The target is a bacterial transcriptional regulator of the Rrf2 family: MNHQYAVAVHILSLLDHQPASSSEELAGSVGVHPVVIRTVTGLLRRAGLLETRRGVPGARLARPPREITLLDVYRAVNAPEQMLKHHPRPNVACPVGANIQAVLDATSRRAQDALEAELAAHSLGDVLGDLQTRIEQMSAPTAD

The starting design is a 76-residue helical minibinder: SERRVRQMLMLADMHIFVASRNAEQGKLKRAKRMVRRAKRVMRRIAKRDIPKAVKKILKMFKRFLKRIEKEIKAKS

Computed backbone of the complex, before any changes:
Amino acid sequence: MNHQYAVAVHILSLLDHQPASSSEELAGSVGVHPVVIRTVTGLLRRAGLLETRRGVPGARLARPPREITLLDVYRAVNAPEQMLKHHPRPNVACPVGANIQAVLDATSRRAQDALEAELAAHSLGDVLGDLQTRIEQMSAPTAD
Amino acid sequence: SERRVRQMLMLADMHIFVASRNAEQGKLKRAKRMVRRAKRVMRRIAKRDIPKAVKKILKMFKRFLKRIEKEIKAKS
């Protein structure tokens, strides 16, 4: 779906444990071009999820992972697309067109609300903990 | 092959991540074990005929491990 969302979660996860990593280092780890890293980190910084400090190379999380929801990340990288949400509705000249667009818009709003509610219920801290658990289980004996 | 190297890089990356988490949580014995596992995988990658891009990734992984080792010592 949104490539920048997945890249953003990956960047934040790396910076939690490897603060001050450069765009080139992040690009190598995430597997994307450095320009993508700079674009996404710019979005995250504008949203207040990353910060820089004078005299300290690179970026770091602006707050602990448990205080960053996945919704925060989603909104940070979809800020440009939110401007597109103001796209004018199709010019509808017939009653069927007008009514079906309203029905589809309502369905889309409910789907969006459900997505945002789910993302708001999970923090980056939850993601990192789940990831750690999964990785540790892959290395554990099969006695579980 | 390129696929085998990618799989080994992913494995090393997983060990580095868990090492970092363990060190942050004060699980220093586990963190040291994960650092050793990451280094072992990285040495296996380095013995192969690998492209320059992979050599750069290994150099970056070495820097990550050095940061984790410093944290382990600081908390010891």

The site has two parts. One target helix presents the nonpolar L128, L131 and I135 alongside Q132 and E136, while a more polar stretch runs from target D16 to S29. All structures and outcomes described here are computed predictions, unverified by experiment. Each candidate is built on the baseline, the best design so far, and every substitution is in the binder.

The first candidate is M14Q+S20N+F64N. Binder M14 rests against target I135, S20 against target H17, and F64 against target Q18. If these substitutions are introduced, the predicted verdict is a large improvement, and they enter the baseline. All three positions keep their partners, and N64 adds a hydrogen bond to target Q18. Binder D13 also gains hydrogen bonds to target H17 and Q18, and binder I16 reaches that histidine. An amide may suit this polar loop better than a phenyl ring, though no single substitution can take the credit.

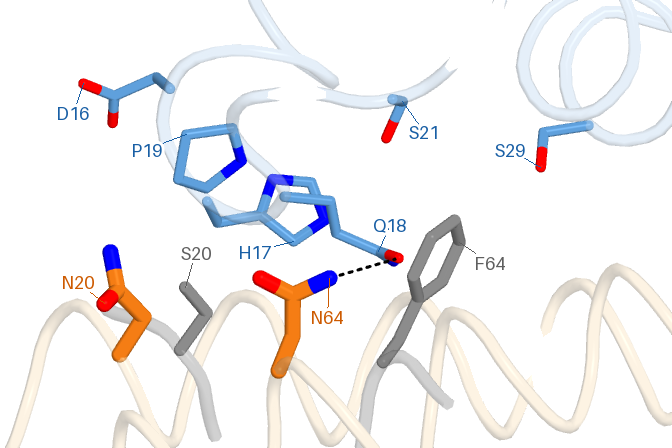
F64N and S20N near target H17 and Q18, with old side chains gray, new ones orange and target residues blue. These views use one predicted model apiece and draw its polar contacts as dashes; the text follows the consensus of the predictions, so the two can differ.

In Q14M+P51S+R67E, binder Q14 touches target I135, loop residue P51 has no steady partner, and R67 hydrogen-bonds to the target H17 backbone while lying against P19. Versus the baseline, this variant is predicted to be much the weaker binder. M14 reaches target M138 as well as I135, but E67 loses hold, and binder I57 leaves target G28. A carboxylate cannot replace arginine as a hydrogen-bond donor, which may explain the decline.

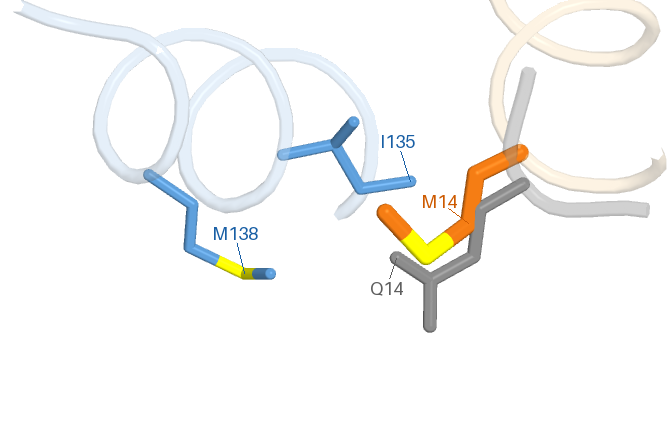
Q14M beside target I135 and M138.

D13Y+F17T+R63K alters D13, hydrogen-bonded to target H17 and Q18; F17, nestled among target H17, L128, L131, Q132 and I135; and R63, salt-bridged to target E25. As a variant of the baseline, it is a far weaker binder in the model. No reliable bound arrangement emerges. Threonine is plausibly too small to fill the space the ring leaves.

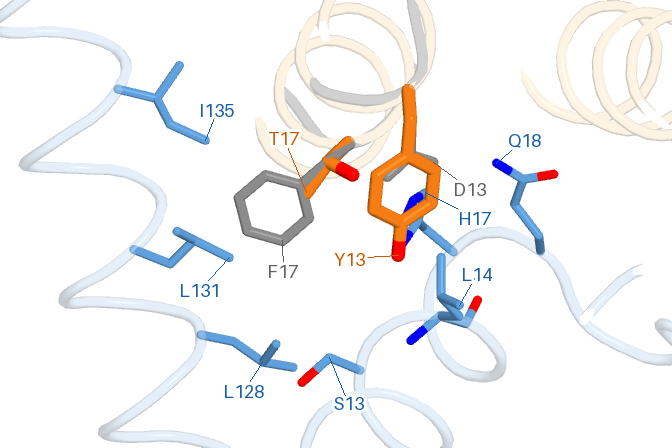
D13Y and F17T overlaid on the baseline pose, near target H17, Q18, L131 and I135.

Q14I+I57Q+N64S changes the binder residues that meet target I135, G28 and Q18, respectively. Introduced into this binder, the set is a large predicted setback. I14 still touches target I135, Q57 has no lasting contact, and S64 trades target Q18 for a hydrogen bond to the H17 backbone. Lost packing along binder helix 3 is a possible cause.

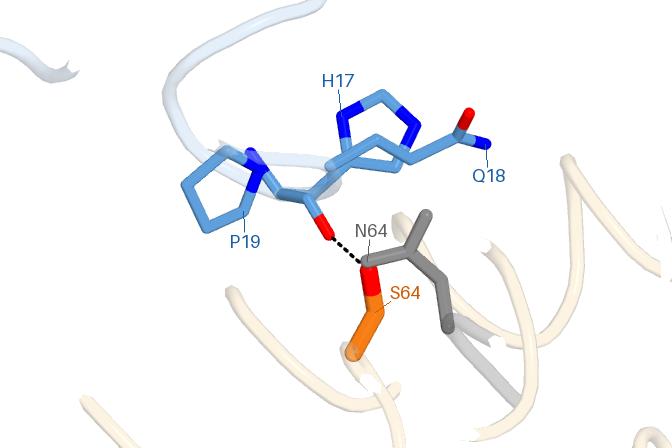
N64S beside target H17, Q18 and P19.

Next comes D13H+I57F+F61Y, where D13 bonds to target H17 and Q18, I57 lies on target G28, and F61 touches target Q18. The prediction: a better binder, which becomes the baseline. H13 keeps the bond to target H17, F57 covers target G28 and S29, and Y61 only grazes target Q18. A broad ring may fit well over glycine, which has no side chain in the way. Yet binder I16, V18 and N22 lose interactions, so the contacts explain the gain only partly.

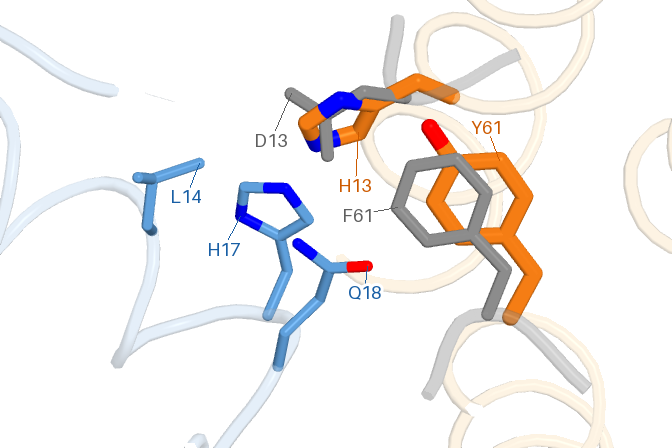
D13H and F61Y near target L14, H17 and Q18.

In V18L+N22Y+F57Y, binder V18 touches target E136, N22 brushes target Q132 and E136, and F57 covers target G28 and S29. If these are introduced, the computed verdict is improvement, and all are carried forward. L18 spans target I135 and E136, Y22 hydrogen-bonds to that glutamate, and Y57 bonds to the target G28 backbone, although binder F17 slips off target L128. Longer reach and added hydroxyl groups probably help together.

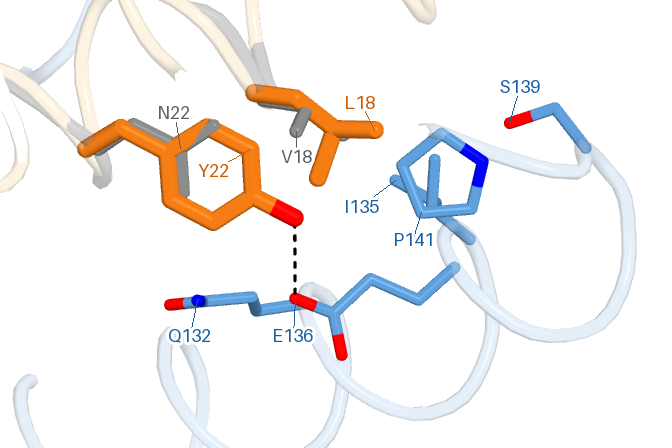
V18L and N22Y beside target Q132, I135 and E136.

N20E+R21Y+Y57H replaces N20, against target H17; R21, which lies along target L128 and Q132 and hydrogen-bonds to the latter; and Y57, bonded to the target G28 backbone. Versus the baseline, this is expected to be much the weaker binder. The model cannot place it with confidence. One possibility is that tyrosine cannot mimic arginine's flexible stem and polar tip.

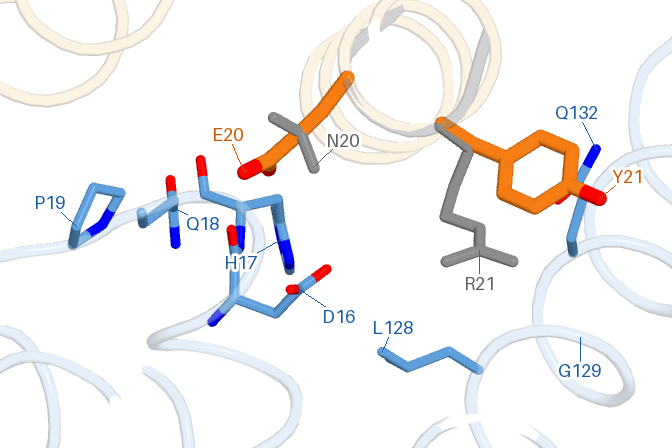
R21Y and N20E overlaid on the baseline pose, near target D16, H17, L128 and Q132.

F17V+R37I+N64K involves F17, seated against target H17, L131, Q132 and I135; R37, on helix 2 without a steady partner; and N64, against target Q18. As a variant of the baseline, it is predicted to bind far more weakly. Its position on the target is uncertain. Valine is nonpolar, so the resemblance to the F17T candidate suggests that size matters here.

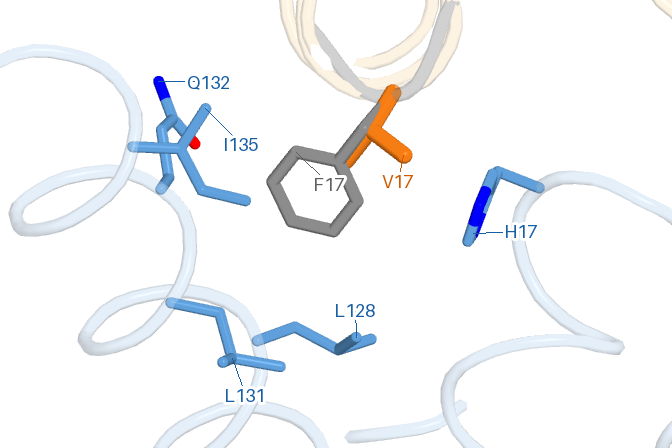
F17V overlaid on the baseline pose, among target H17, L131, Q132 and I135.

In Q14M+M60Y+Y61S, binder Q14 meets target I135, M60 meets target Q18 and E25, and Y61 skims target Q18. Introduced together, they are about neutral for predicted binding, and the baseline stays. M14 extends to target M138 and S139, Y60 bonds to the backbone of target Q18 and P19, and S61 has no steady contact. Nearby hydrogen bonds rearrange, and binder R63 loses its salt bridge to target E25. Gains and losses appear to cancel.

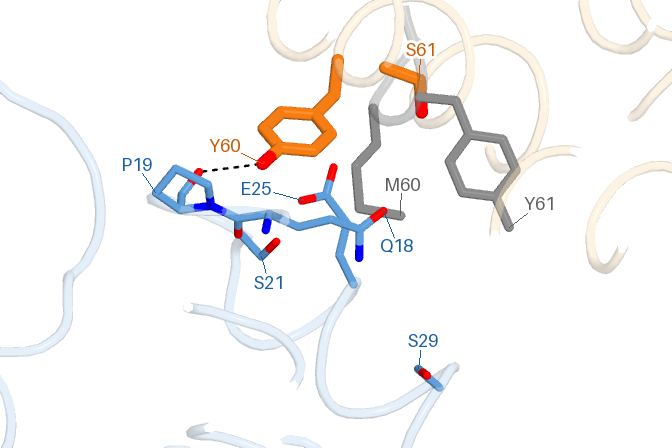
M60Y and Y61S near target Q18, P19 and E25.

N20L+E24K+R67E changes N20, on target H17; E24, near the like-charged target D16; and R67, on target P19 and the H17 backbone. The prediction: a far poorer binder than the baseline. L20 touches target D16 and H17, and K24 forms a salt bridge with that aspartate, but E67 merely brushes target A20. Both candidates with R67E fare badly, suggesting that the arginine's hold on the loop outweighs a new charge pair.

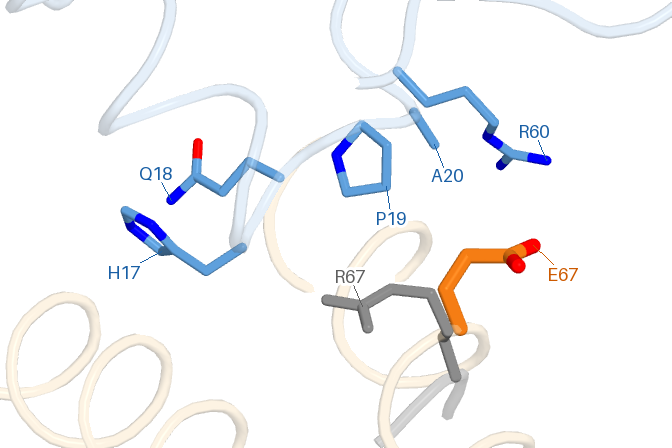
R67E near target H17, P19 and A20.

In H13Q+Q25L+R33Y, binder H13 hydrogen-bonds to target H17 and binder Q25 to target Q132, while R33 on helix 2 has no regular partner. If these are introduced, the modelled verdict is severe impairment. Q13 switches to target Q18, L25 scarcely reaches target Q132, and Y33 stays unengaged. Binder F17 regains target L128, but the original hydrogen bonds seem to be worth more.

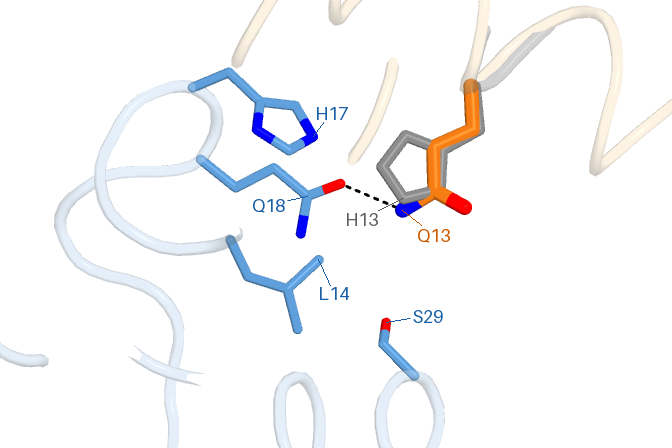
H13Q beside target H17 and Q18.

V5I+H13D+M60R alters V5, which lacks a steady contact; H13, bonded to target H17; and M60, against target Q18 and E25. Versus the baseline, this is predicted to be the weaker binder. D13 bonds to target H17 and Q18, and R60 takes over the salt bridge to target E25 from binder R63. Despite added contacts around the loop, binder Y57 loses its backbone bond and L18 leaves target E136. The new arginine may simply relocate an interaction while disturbing others.

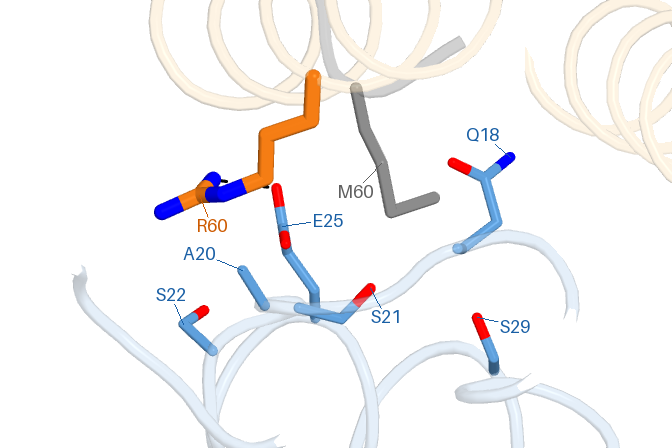
M60R near target Q18 and E25.

R21T+Y22L+R67S replaces side chains that hydrogen-bond to target Q132, E136 and the H17 backbone, respectively. As a variant of the baseline, it is a much weaker binder by computation. No dependable complex is found. The shorter replacements probably loosen both parts of the site at once.

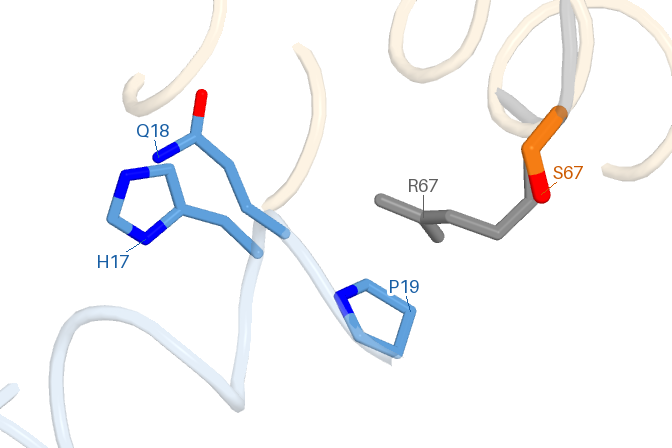
R67S overlaid on the baseline pose, beside target H17, Q18 and P19.

In F17Q+R21A+R67K, binder F17 and R21 together cover target H17, L128, L131, Q132 and I135, while R67 holds the target loop at H17 and P19. Introduced into this binder, the set is a major predicted setback. The binding geometry is unresolved, plausibly because glutamine and alanine offer much less nonpolar surface. The effect of lysine cannot be separated out.

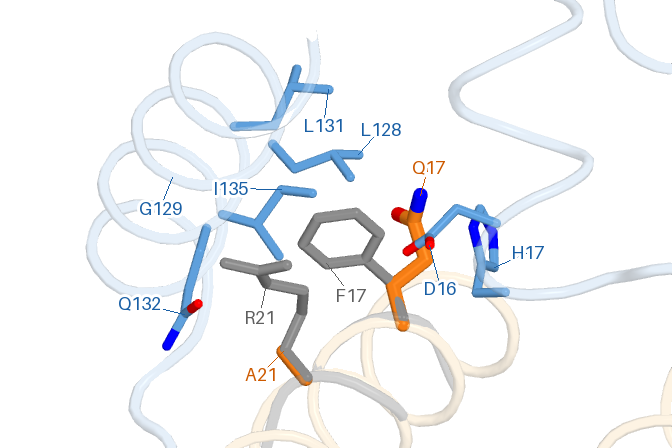
F17Q and R21A overlaid on the baseline pose, near target L128, L131, Q132 and I135.

Q14M+F17Q+R21L changes the same helix 1 pair, along with Q14, which touches target I135. The prediction: a much poorer binder than the baseline. Again the model settles on no trustworthy placement. Nonpolar residues at binder positions 14 and 21 apparently cannot make up for losing the ring and the arginine.

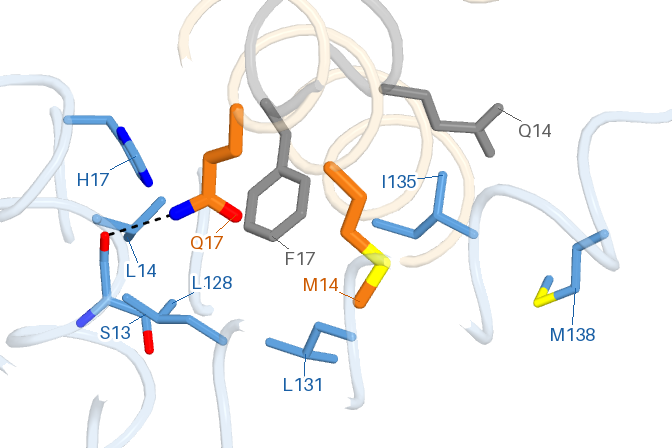
F17Q and Q14M near target H17, L131, I135 and M138.

In N20S+R21F+R37L, binder N20 touches target H17, R21 engages target L128 and Q132, and R37 makes no lasting contact. If these are introduced, the expected verdict is a large impairment. The pose is uncertain even with F17 retained. Since the starting design accommodates S20, suspicion falls on F21, whose side chain cannot hydrogen-bond to target Q132.

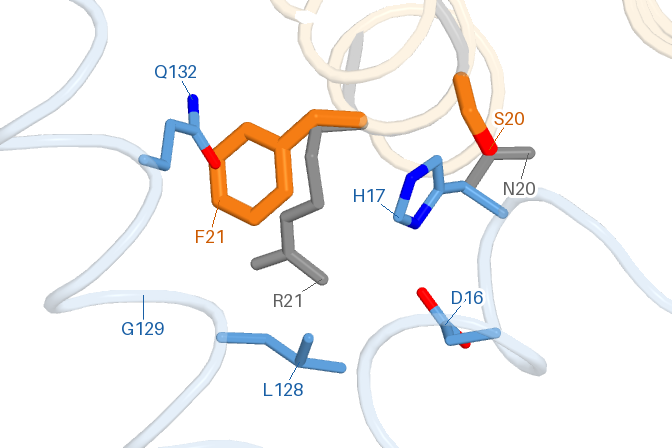
R21F and N20S overlaid on the baseline pose, near target H17, L128 and Q132.

The best design is the sixth candidate, which carries D13H+M14Q+V18L+S20N+N22Y+I57Y+F61Y+F64N. Its interface is modelled with confidence, and it is predicted to bind far better than the start.

Its sequence is: SERRVRQMLMLAHQHIFLANRYAEQGKLKRAKRMVRRAKRVMRRIAKRDIPKAVKKYLKMYKRNLKRIEKEIKAKS

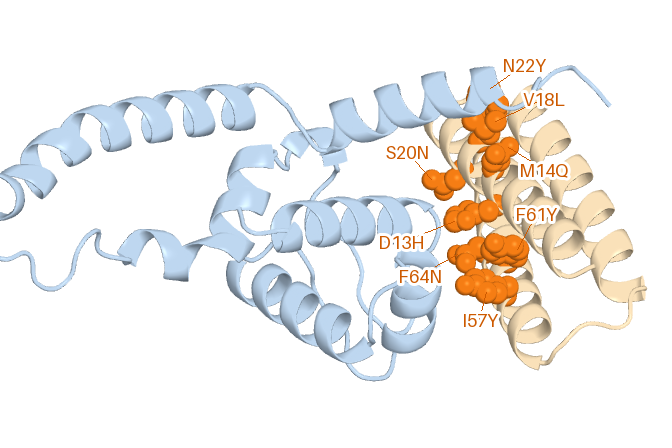
The final complex, with the target pale blue, the binder pale orange and side chains that differ from the start as orange spheres.

Against this target, the predictions favor a binder whose helix 1 places a large nonpolar ring, F17, against target L131 and I135, and a long hydrogen-bond donor, R21, along target L128 and Q132. Every candidate that replaces either loses its reliable pose, although each carries other substitutions too. Around this center, the favored design has L18 packing on target I135, and H13, Y22 and Q25 hydrogen-bonding to target H17, E136 and Q132, respectively.

Along the polar stretch, the predictions favor small amides at binder positions 20 and 64, an aromatic ring at 57 over target G28, R63 paired with target E25, and R67 reaching the target H17 backbone. They disfavor combinations that shrink F17, replace R21, put an acid at 67 or remove the surrounding hydrogen bonds, even when new contacts appear elsewhere.